# Mutating a minibinder against a Knr4/Smi1-like protein

The target was a Knr4/Smi1-like domain-containing protein from *Flavonifractor plautii*.

Target sequence, possibly one domain of the protein: MYAEALKPITDTMRKFPGVWDLPDAAGADKIKRLTIEVRTALNLTLPDEYIKFLKECDGLEFDGYIIYGTDHFLENQADYEDIAKQHIIFAEYDTGWFCMKKSDGSFWELDKPSGQEMQQFLCAGDMIRYILSSAVN

Starting minibinder: SSRSSASERARALARFLRYIDSLKKQLEEEDTLDAEELERILREYIEEFIEFYRKKGIDFTPEEEEIMFRYALRVVFEVLEARR

Structure prediction before any mutation:
Amino acid sequence: MYAEALKPITDTMRKFPGVWDLPDAAGADKIKRLTIEVRTALNLTLPDEYIKFLKECDGLEFDGYIIYGTDHFLENQADYEDIAKQHIIFAEYDTGWFCMKKSDGSFWELDKPSGQEMQQFLCAGDMIRYILSSAVN
Amino acid sequence: SSRSSASERARALARFLRYIDSLKKQLEEEDTLDAEELERILREYIEEFIEFYRKKGIDFTPEEEEIMFRYALRVVFEVLEARR
């Protein structure tokens, strides 16, 4: 699903060992636990394409971009209360959040700190591939 | 713009410190290289690191680059000290 988009990142990590950590794929138990926690706390079903990312990589921090993994997912929502009222945040960068809007399930990049909608994605997978491409370029 | 650029350079410098520490640890386990070889290898790695960020539009100042290369010499000294 994400192997082609991850390859430039993993190639860079191999070139500069010790700079970045690449998390292992999330185990089935961690994904199941997160799915239950998010459904309970946020009344949300995690997008399938985000779960597929977790199955390849349990979150990722690369060159200023952070895609949330199974650890701390709910804590990260709490860090941005104003945004989290209307959105579920999957990733962030210094000047942006990458979210799903609770009201209609649409995917957006939001301006940080204003929350202004900057661009829309067709699905979680397109949003995640955009983040990975932006991080390495 | 210039404020954003300064923040980006600061983060890249923090990553440089992690990179050079990783290289130091690797080179401490290799005891066949002399000071000149260690310096040459470290300079090559630092040049690649600088080039990576230059391609992303992040240019270190000449002063920052001088500090990065000067730090390489300190690492050479520390690697050689670890062998005694």
């Amino acid at each position: 699903m994400y192997a082609e988009a991850l390859k430039p990142i993993t190639d860079t990590m191999r070139k500069f060992p010790g700079v970045w950590d690449l998390p292992d794929a999330a185990g089935a138990d961690k994904i199941k636990r997160l799915t239950i926690e998010v459904r309970t706390a946020l009344n949300l079903t995690l997008p399938d394409e985000y779960i597929k990312f977790l199955k390849e990589c349990d979150g990722l921090e690369f060159d200023g971009y952070i895609i949330y993994g199974t650890d701390h997912f709910l804590e990260n929502q709490a860090d941005y209360e104003d945004i989290a009222k209307q959105h579920i945040i999957f990733a962030e960068y210094d000047t942006g959040w990458f979210c799903m809007k609770k009201s209609d399930g649409s995917f957006w990049e939001l301006d940080k700190p204003s929350g202004q909608e900057m661009q829309q994605f067709l699905c979680a997978g397109d949003m995640i591939r955009y983040i990975l491409s932006s991080a390495v370029n | 713009s210039s404020r954003s650029s300064a923040s980006e350079r600061a983060r890249a410098l923090a990553r440089f410190l992690r990179y050079i520490d990783s290289l130091k640890k690797q080179l401490e386990e290799e005891d066949t290289l002399d000071a000149e070889e260690l310096e040459r290898i470290l300079r090559e790695y630092i040049e690649e690191f600088i080039e990576f960020y230059r391609k992303k539009g992040i240019d270190f100042t000449p002063e920052e680059e001088e500090i990065m290369f000067r730090y390489a010499l300190r690492v050479v000294f520390e690697v050689l000290e670890a062998r005694r």

All structures and changes in binding described here were computed, not measured.

## Arg18 to Leu

Changing Arg18 to Leu, in the binder's first helix, gave a better predicted binder. Arginine had only grazed Gly18 and Val19 in a target loop. Leucine settled against that valine, and the binder's Tyr19 gained contact with the target's Pro17. A compact hydrophobic side chain probably suited this nonpolar surface better than a long, charged one. The candidate became the best design so far.

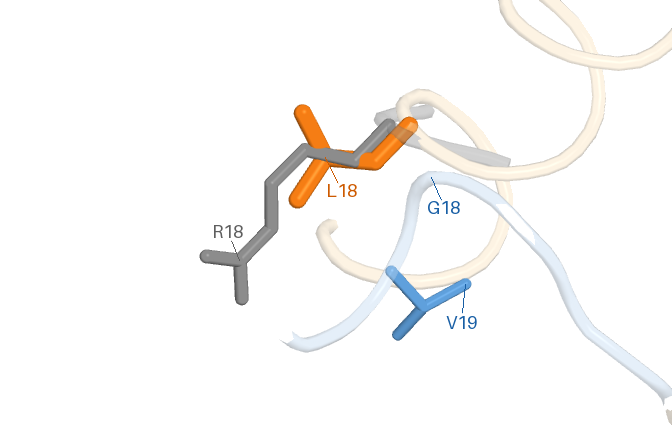
Arg18 to Leu beside the target's Gly18 and Val19, with the old side chain gray, the new one orange and target residues blue. Each close-up shows one of several predicted models, with close polar atoms joined by dashes; only those that persist from model to model count as bonds in the text.

## Tyr19 to Lys

Tyr19 to Lys, next along the first helix, was predicted to weaken binding greatly. The tyrosine had rested against the target's Phe16, Pro17 and Val19, whereas the lysine candidate could not be placed reliably on the target. Trading a broad ring for a charged chain likely left that hydrophobic patch without a suitable partner.

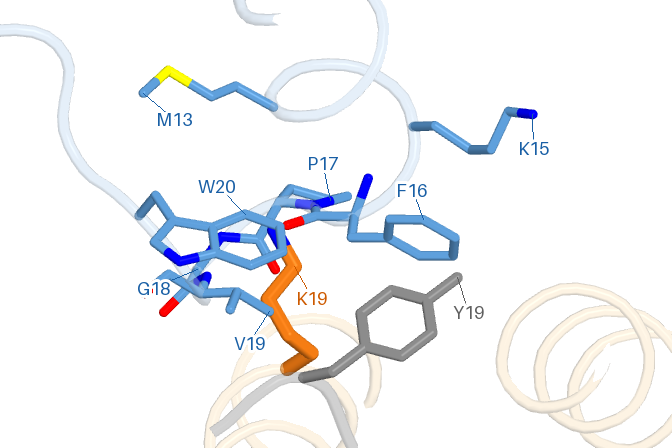
Tyr19 to Lys, overlaid on the earlier pose, with target residues including Phe16, Pro17 and Val19.

## Tyr53 to Phe

With Tyr53 to Phe, in the binder's second helix, the modelled interface deteriorated sharply. Tyrosine had lain against the target's Asp63 and hydrogen-bonded to it; phenylalanine, lacking the hydroxyl, hardly reached it. Neighbouring contacts rearranged too, and the binder's Arg15 lost its salt bridge to Asp63. The hydroxyl apparently helped organize several interactions around this aspartate.

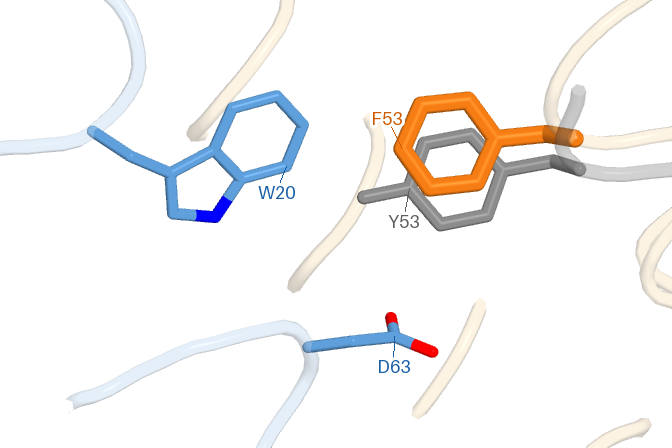
Tyr53 to Phe with the target's Trp20 and Asp63.

## Glu48 to Lys

Glu48 to Lys, also in the second helix, made a much poorer predicted binder. Glutamate had only brushed the target's Lys15 and Phe16, yet reversing its charge left no dependable model of the complex. Repulsion from the target's Lys15 is a plausible cause, since charges can interact without close contact.

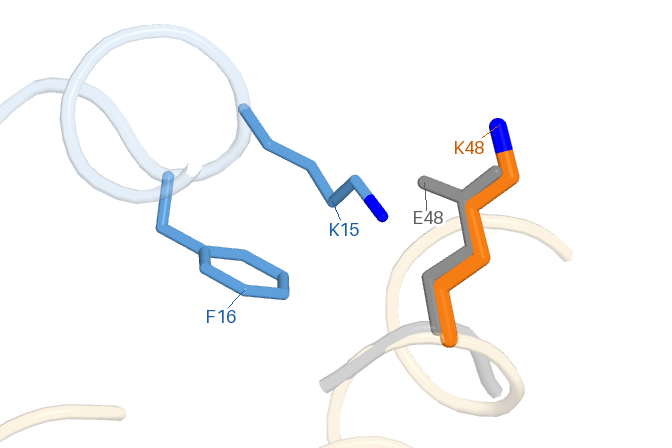
Glu48 to Lys, superimposed on the earlier pose, near the target's Lys15 and Phe16.

## Gln26 to Phe

Replacing Gln26 with Phe in the first helix was predicted to weaken binding. Glutamine had made marginal contact with the target's Pro17, and the larger ring found no consistent partner. So small a change in contacts did not clearly explain the decline.

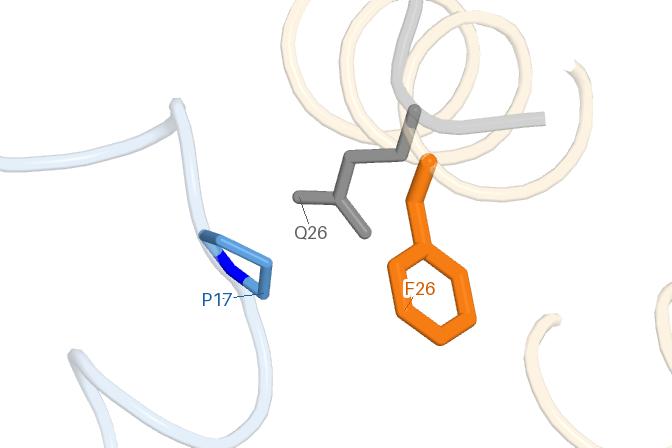
Gln26 to Phe near the target's Pro17.

## Ser22 to Gly

The modelled interface deteriorated greatly with Ser22 to Gly. This first-helix serine had hydrogen-bonded to the backbone of the target's Pro17, while glycine made no lasting contact. Losing that bond probably mattered, though glycine's flexibility may also have destabilized the helix.

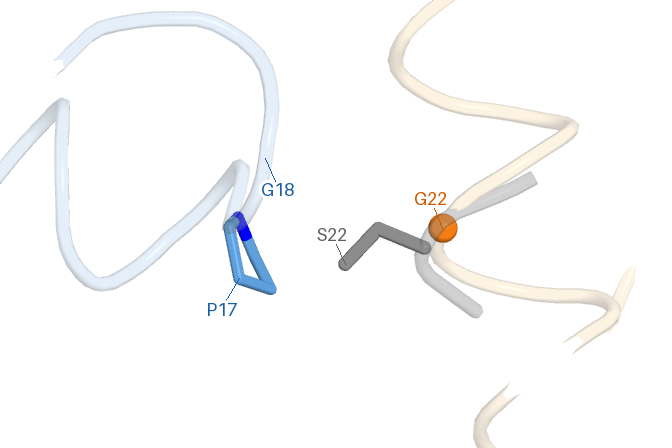
Ser22 to Gly beside the target's Pro17 and Gly18.

## Glu48 to Asp

Glu48 to Asp left predicted binding about the same. The shorter side chain made fuller contact with the target's Lys15 and Phe16, but without a clear benefit. Together with the lysine result, this suggested that charge mattered more than length here. The best design so far kept its glutamate.

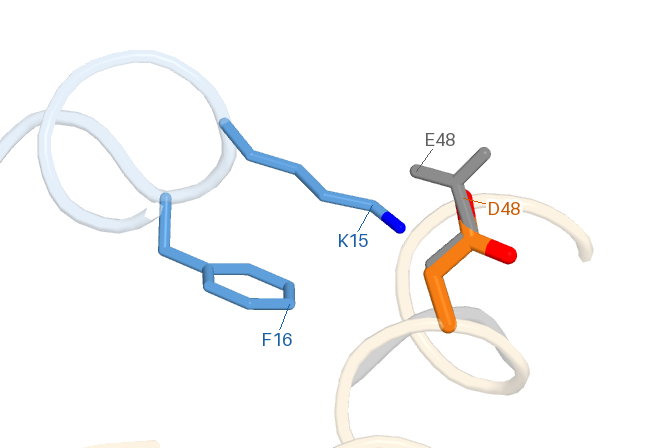
Glu48 to Asp with the target's Lys15 and Phe16.

## Leu18 to Tyr

The candidate carrying Leu18 to Tyr was a poorer predicted binder. Where leucine had nestled against the target's Val19, tyrosine merely skimmed Gly18 and Val19, as the original arginine had. Both longer side chains seemed to fit this spot less well than leucine.

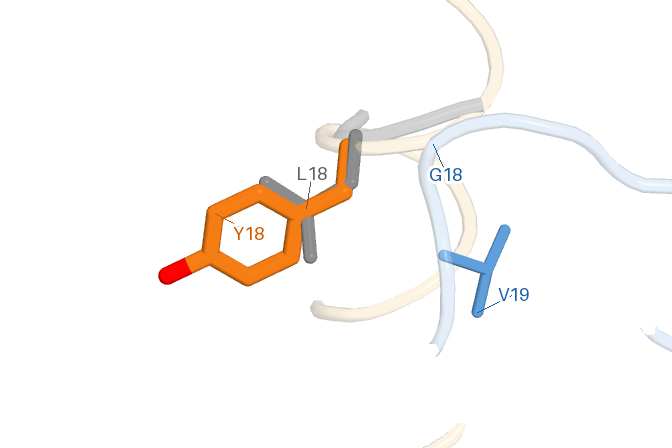
Leu18 to Tyr beside the target's Gly18 and Val19.

## Tyr53 to Ile

Tyr53 to Ile was predicted to weaken binding severely. Isoleucine had no means of reproducing tyrosine's hydrogen bond to the target's Asp63, and the binder's placement became uncertain. As with phenylalanine, a purely hydrophobic side chain appeared to be a poor partner for that carboxylate.

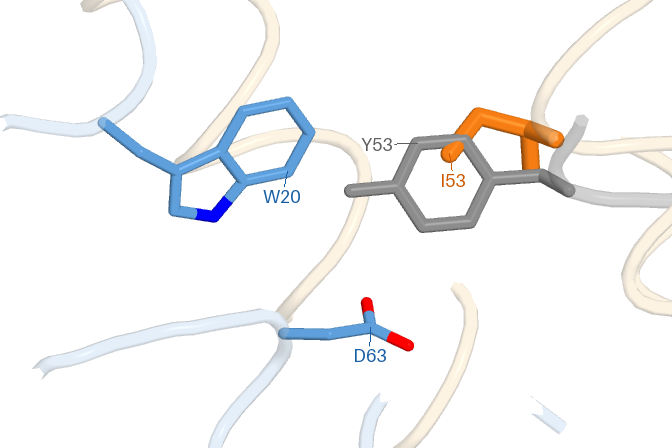
Tyr53 to Ile with the target's Trp20 and Asp63.

## Lys56 to Val

Mutating Lys56 to Val, in the second helix, produced a far poorer predicted binder. Lysine had formed a salt bridge with the target's Asp63 and hydrogen-bonded to backbone near the end of the target chain, including Ala135. No reliable bound arrangement emerged with valine, which presumably lacked both the reach and the charge to link those sites.

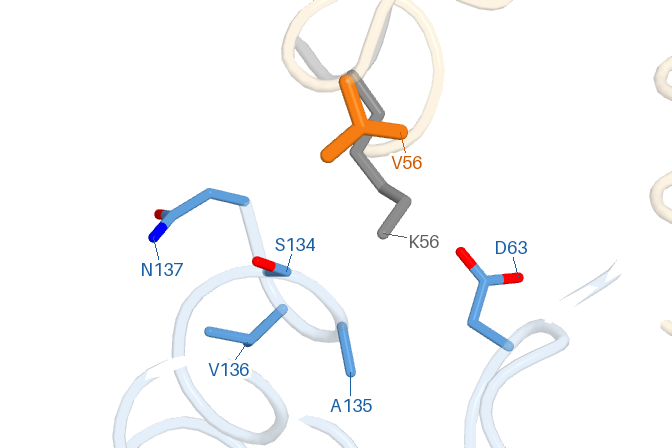
Lys56 to Val, overlaid on the earlier pose, with the target's Asp63 and Ser134 through Asn137.

## Phe52 to Asn

With Phe52 to Asn, the modelled interface deteriorated drastically. The second-helix phenylalanine had pressed against the target's Thr12 and Phe16, and the asparagine candidate had no trustworthy docked position. A small polar amide probably could not replace the ring's broad nonpolar surface.

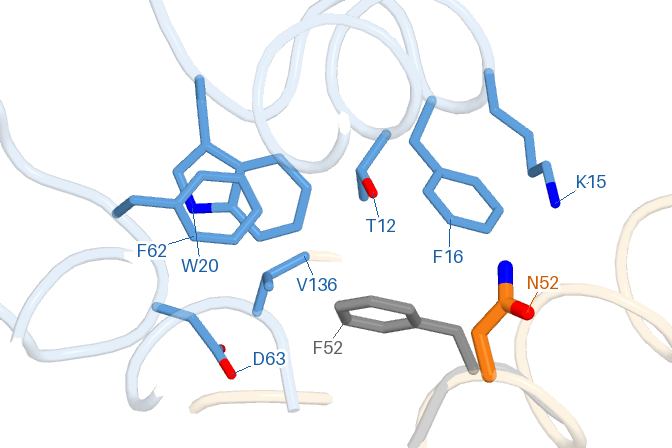
Phe52 to Asn, placed on the earlier pose, among target residues including Thr12, Phe16 and Trp20.

## Lys56 to Thr

Lys56 to Thr was predicted to weaken binding greatly, and again the complex could not be modelled with confidence. Threonine can form hydrogen bonds, but it is uncharged and about as short as valine. Polarity alone was apparently no substitute for lysine's link between the target's Asp63 and Ala135.

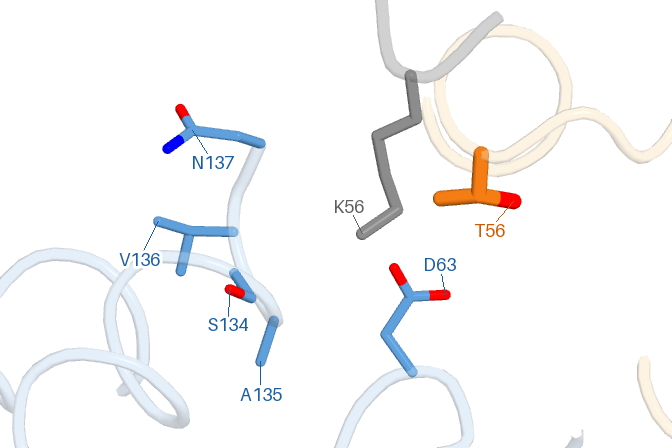
Lys56 to Thr with the target's Asp63 and Ser134 through Asn137.

## Phe49 to Met

Phe49 to Met, in the second helix, yielded a poorer predicted binder. Methionine kept phenylalanine's contact with the target's Phe16 and also reached Trp20, but the binder moved on the target. Its Arg11 and Arg15 gained interactions with the target's Asp94. Meanwhile, Arg15 lost its packing against the target's Val19 and Trp20, and the binder's Tyr19 left Phe16. The rigid phenyl ring may have held the binder in better register with this hydrophobic loop.

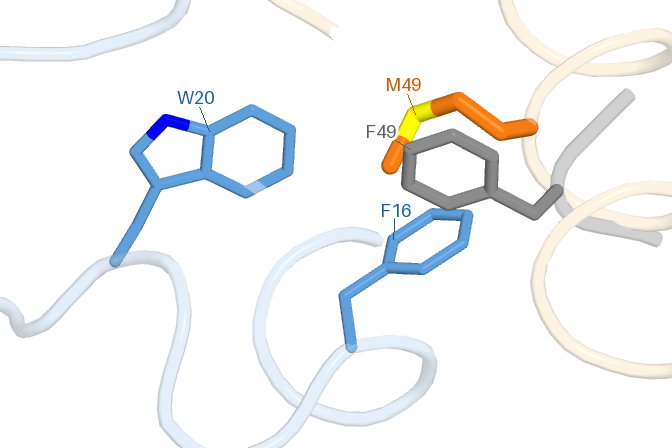
Phe49 to Met with the target's Phe16 and Trp20.

## Arg15 to Tyr

With Arg15 to Tyr, in the first helix, the modelled interface improved greatly. Arginine had lain against the target's Val19, Trp20 and Asp63, forming a salt bridge with the aspartate. Tyrosine kept contact with all three and exchanged the salt bridge for a hydrogen bond to the backbone of the target's Gly64, which the binder's Arg11 now also touched.

The ring probably suited the valine and tryptophan while still offering a polar tip. The salt bridge may have been dispensable because the binder's Tyr53 and Lys56 already engaged Asp63. This candidate, which retained Leu18, became the best design so far.

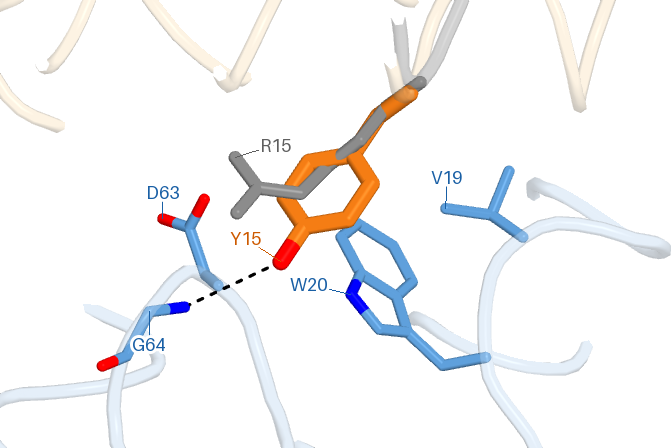
Arg15 to Tyr with the target's Val19, Trp20, Asp63 and Gly64.

## Lys56 to Arg

Lys56 to Arg was predicted to weaken binding. Arginine preserved lysine's interactions with the target's Asp63, Ala135, Val136 and Asn137, and added a hydrogen bond to the Val136 backbone, so the contacts did not explain the loss. A long, positive side chain was seemingly necessary here, but the bulkier tip may have fitted less comfortably.

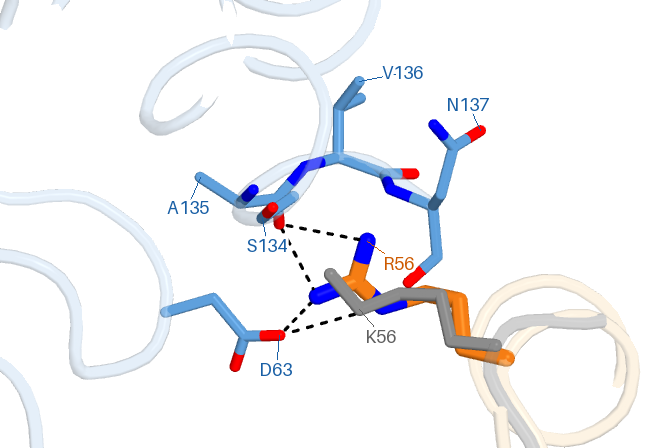
Lys56 to Arg with the target's Asp63 and Ser134 through Asn137.

## Thr61 to Ser

Predicted binding was essentially unchanged by Thr61 to Ser. Neither side chain made sustained contact with the target from this binder loop, so removing a methyl group presumably had little to disturb. The mutation was not kept.

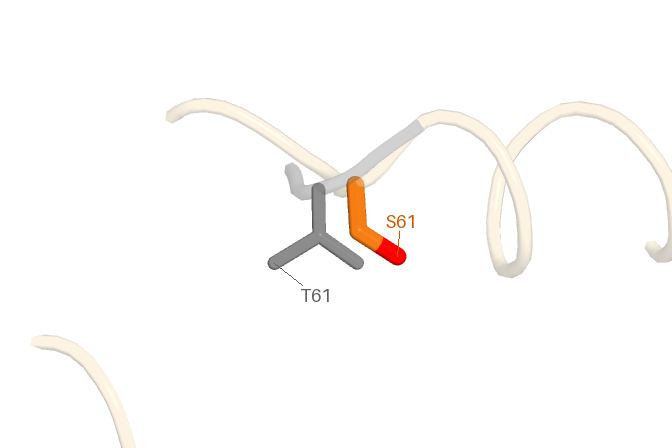
Thr61 to Ser, with no target residue close enough to show.

## Asp31 to Pro

Asp31 to Pro, in another binder loop, gave a comparable predicted binder. Neither residue engaged the target consistently, and the loop appeared to tolerate proline's restricted backbone. The best design so far kept Asp31.

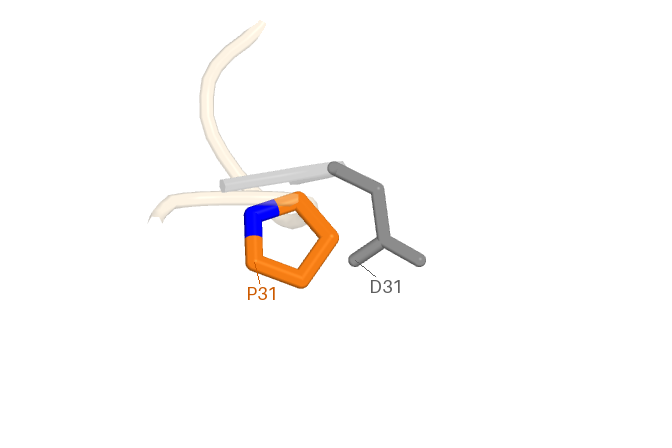
Asp31 to Pro, with no target residue near enough to appear.

## Phe49 to His

The modelled interface deteriorated sharply with Phe49 to His. Phenylalanine had sat against the target's Phe16, whereas histidine left the binding arrangement unresolved. Its smaller, polar ring did worse than methionine had in the earlier design, suggesting that hydrophobicity was the first requirement here and shape the second.

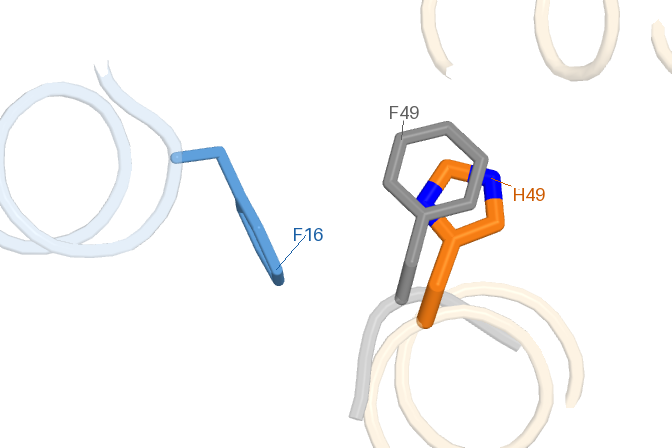
Phe49 to His, overlaid on the earlier pose, beside the target's Phe16.

## Tyr19 to Ser

Tyr19 to Ser made a poorer predicted binder. Serine still touched the target's Phe16 and hydrogen-bonded to the Pro17 backbone, but gave up tyrosine's packing against Pro17 and Val19. The binder's Leu18 also lost contact with that valine, and its Ser22 lost the bond to Pro17.

New contacts, from the binder's Tyr45 and Glu48 to the target's Phe16 and from its Phe52 to the target's Phe62, did not compensate. Both substitutions at position 19 pointed to the value of a broad ring over this loop.

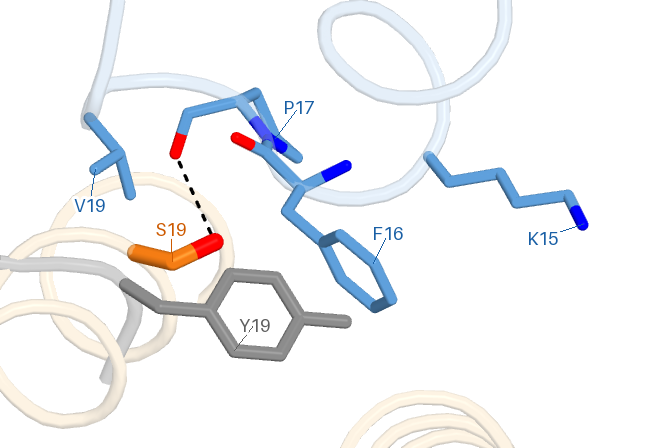
Tyr19 to Ser with the target's Lys15, Phe16, Pro17 and Val19.

## The final design

The best design overall carried two mutations, Arg18 to Leu and Arg15 to Tyr. It was a far better predicted binder than the starting design, and its interface was modelled with confidence.

Final sequence: SSRSSASERARALAYFLLYIDSLKKQLEEEDTLDAEELERILREYIEEFIEFYRKKGIDFTPEEEEIMFRYALRVVFEVLEARR

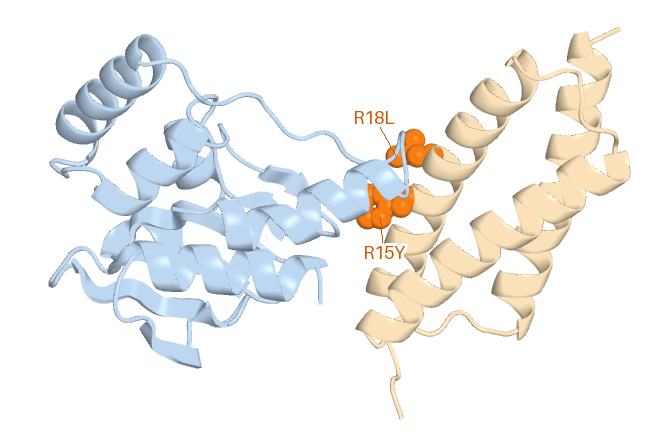
The final complex, with the target pale blue, the binder pale orange and the side chains that differ from the start as orange spheres.

## What this target wants from a binder

The predictions favored hydrophobic cover for the target's loop from Phe16 to Trp20. On the binder's first helix, that meant Tyr15 against Val19 and Trp20, a compact Leu18 against Val19, and Tyr19 across Phe16, Pro17 and Val19. On the second helix, Phe49 and Phe52 both met the target's Phe16, with Phe52 also reaching Thr12.

They also favored well-placed polar groups. The binder's Tyr53 hydroxyl and Lys56 charge engaged the target's Asp63, with Lys56 also reaching the Ala135 backbone. The binder's Ser22 and Tyr15 hydrogen-bonded to the target backbone at Pro17 and Gly64, respectively. Either acidic residue served at binder position 48, near the target's Lys15. The final model also paired the binder's Glu8 with the target's Tyr93 and its Arg11 with Asp94, though neither position was mutated.

The predictions argued against replacing the binder's rings at 19, 49 and 52 with polar or charged residues, removing the hydroxyls at 22 and 53, or putting a positive charge at 48. They also disfavored long side chains at 18, phenylalanine at 26, and both short residues and arginine at 56. The loop mutations at 31 and 61 offered no clear gain.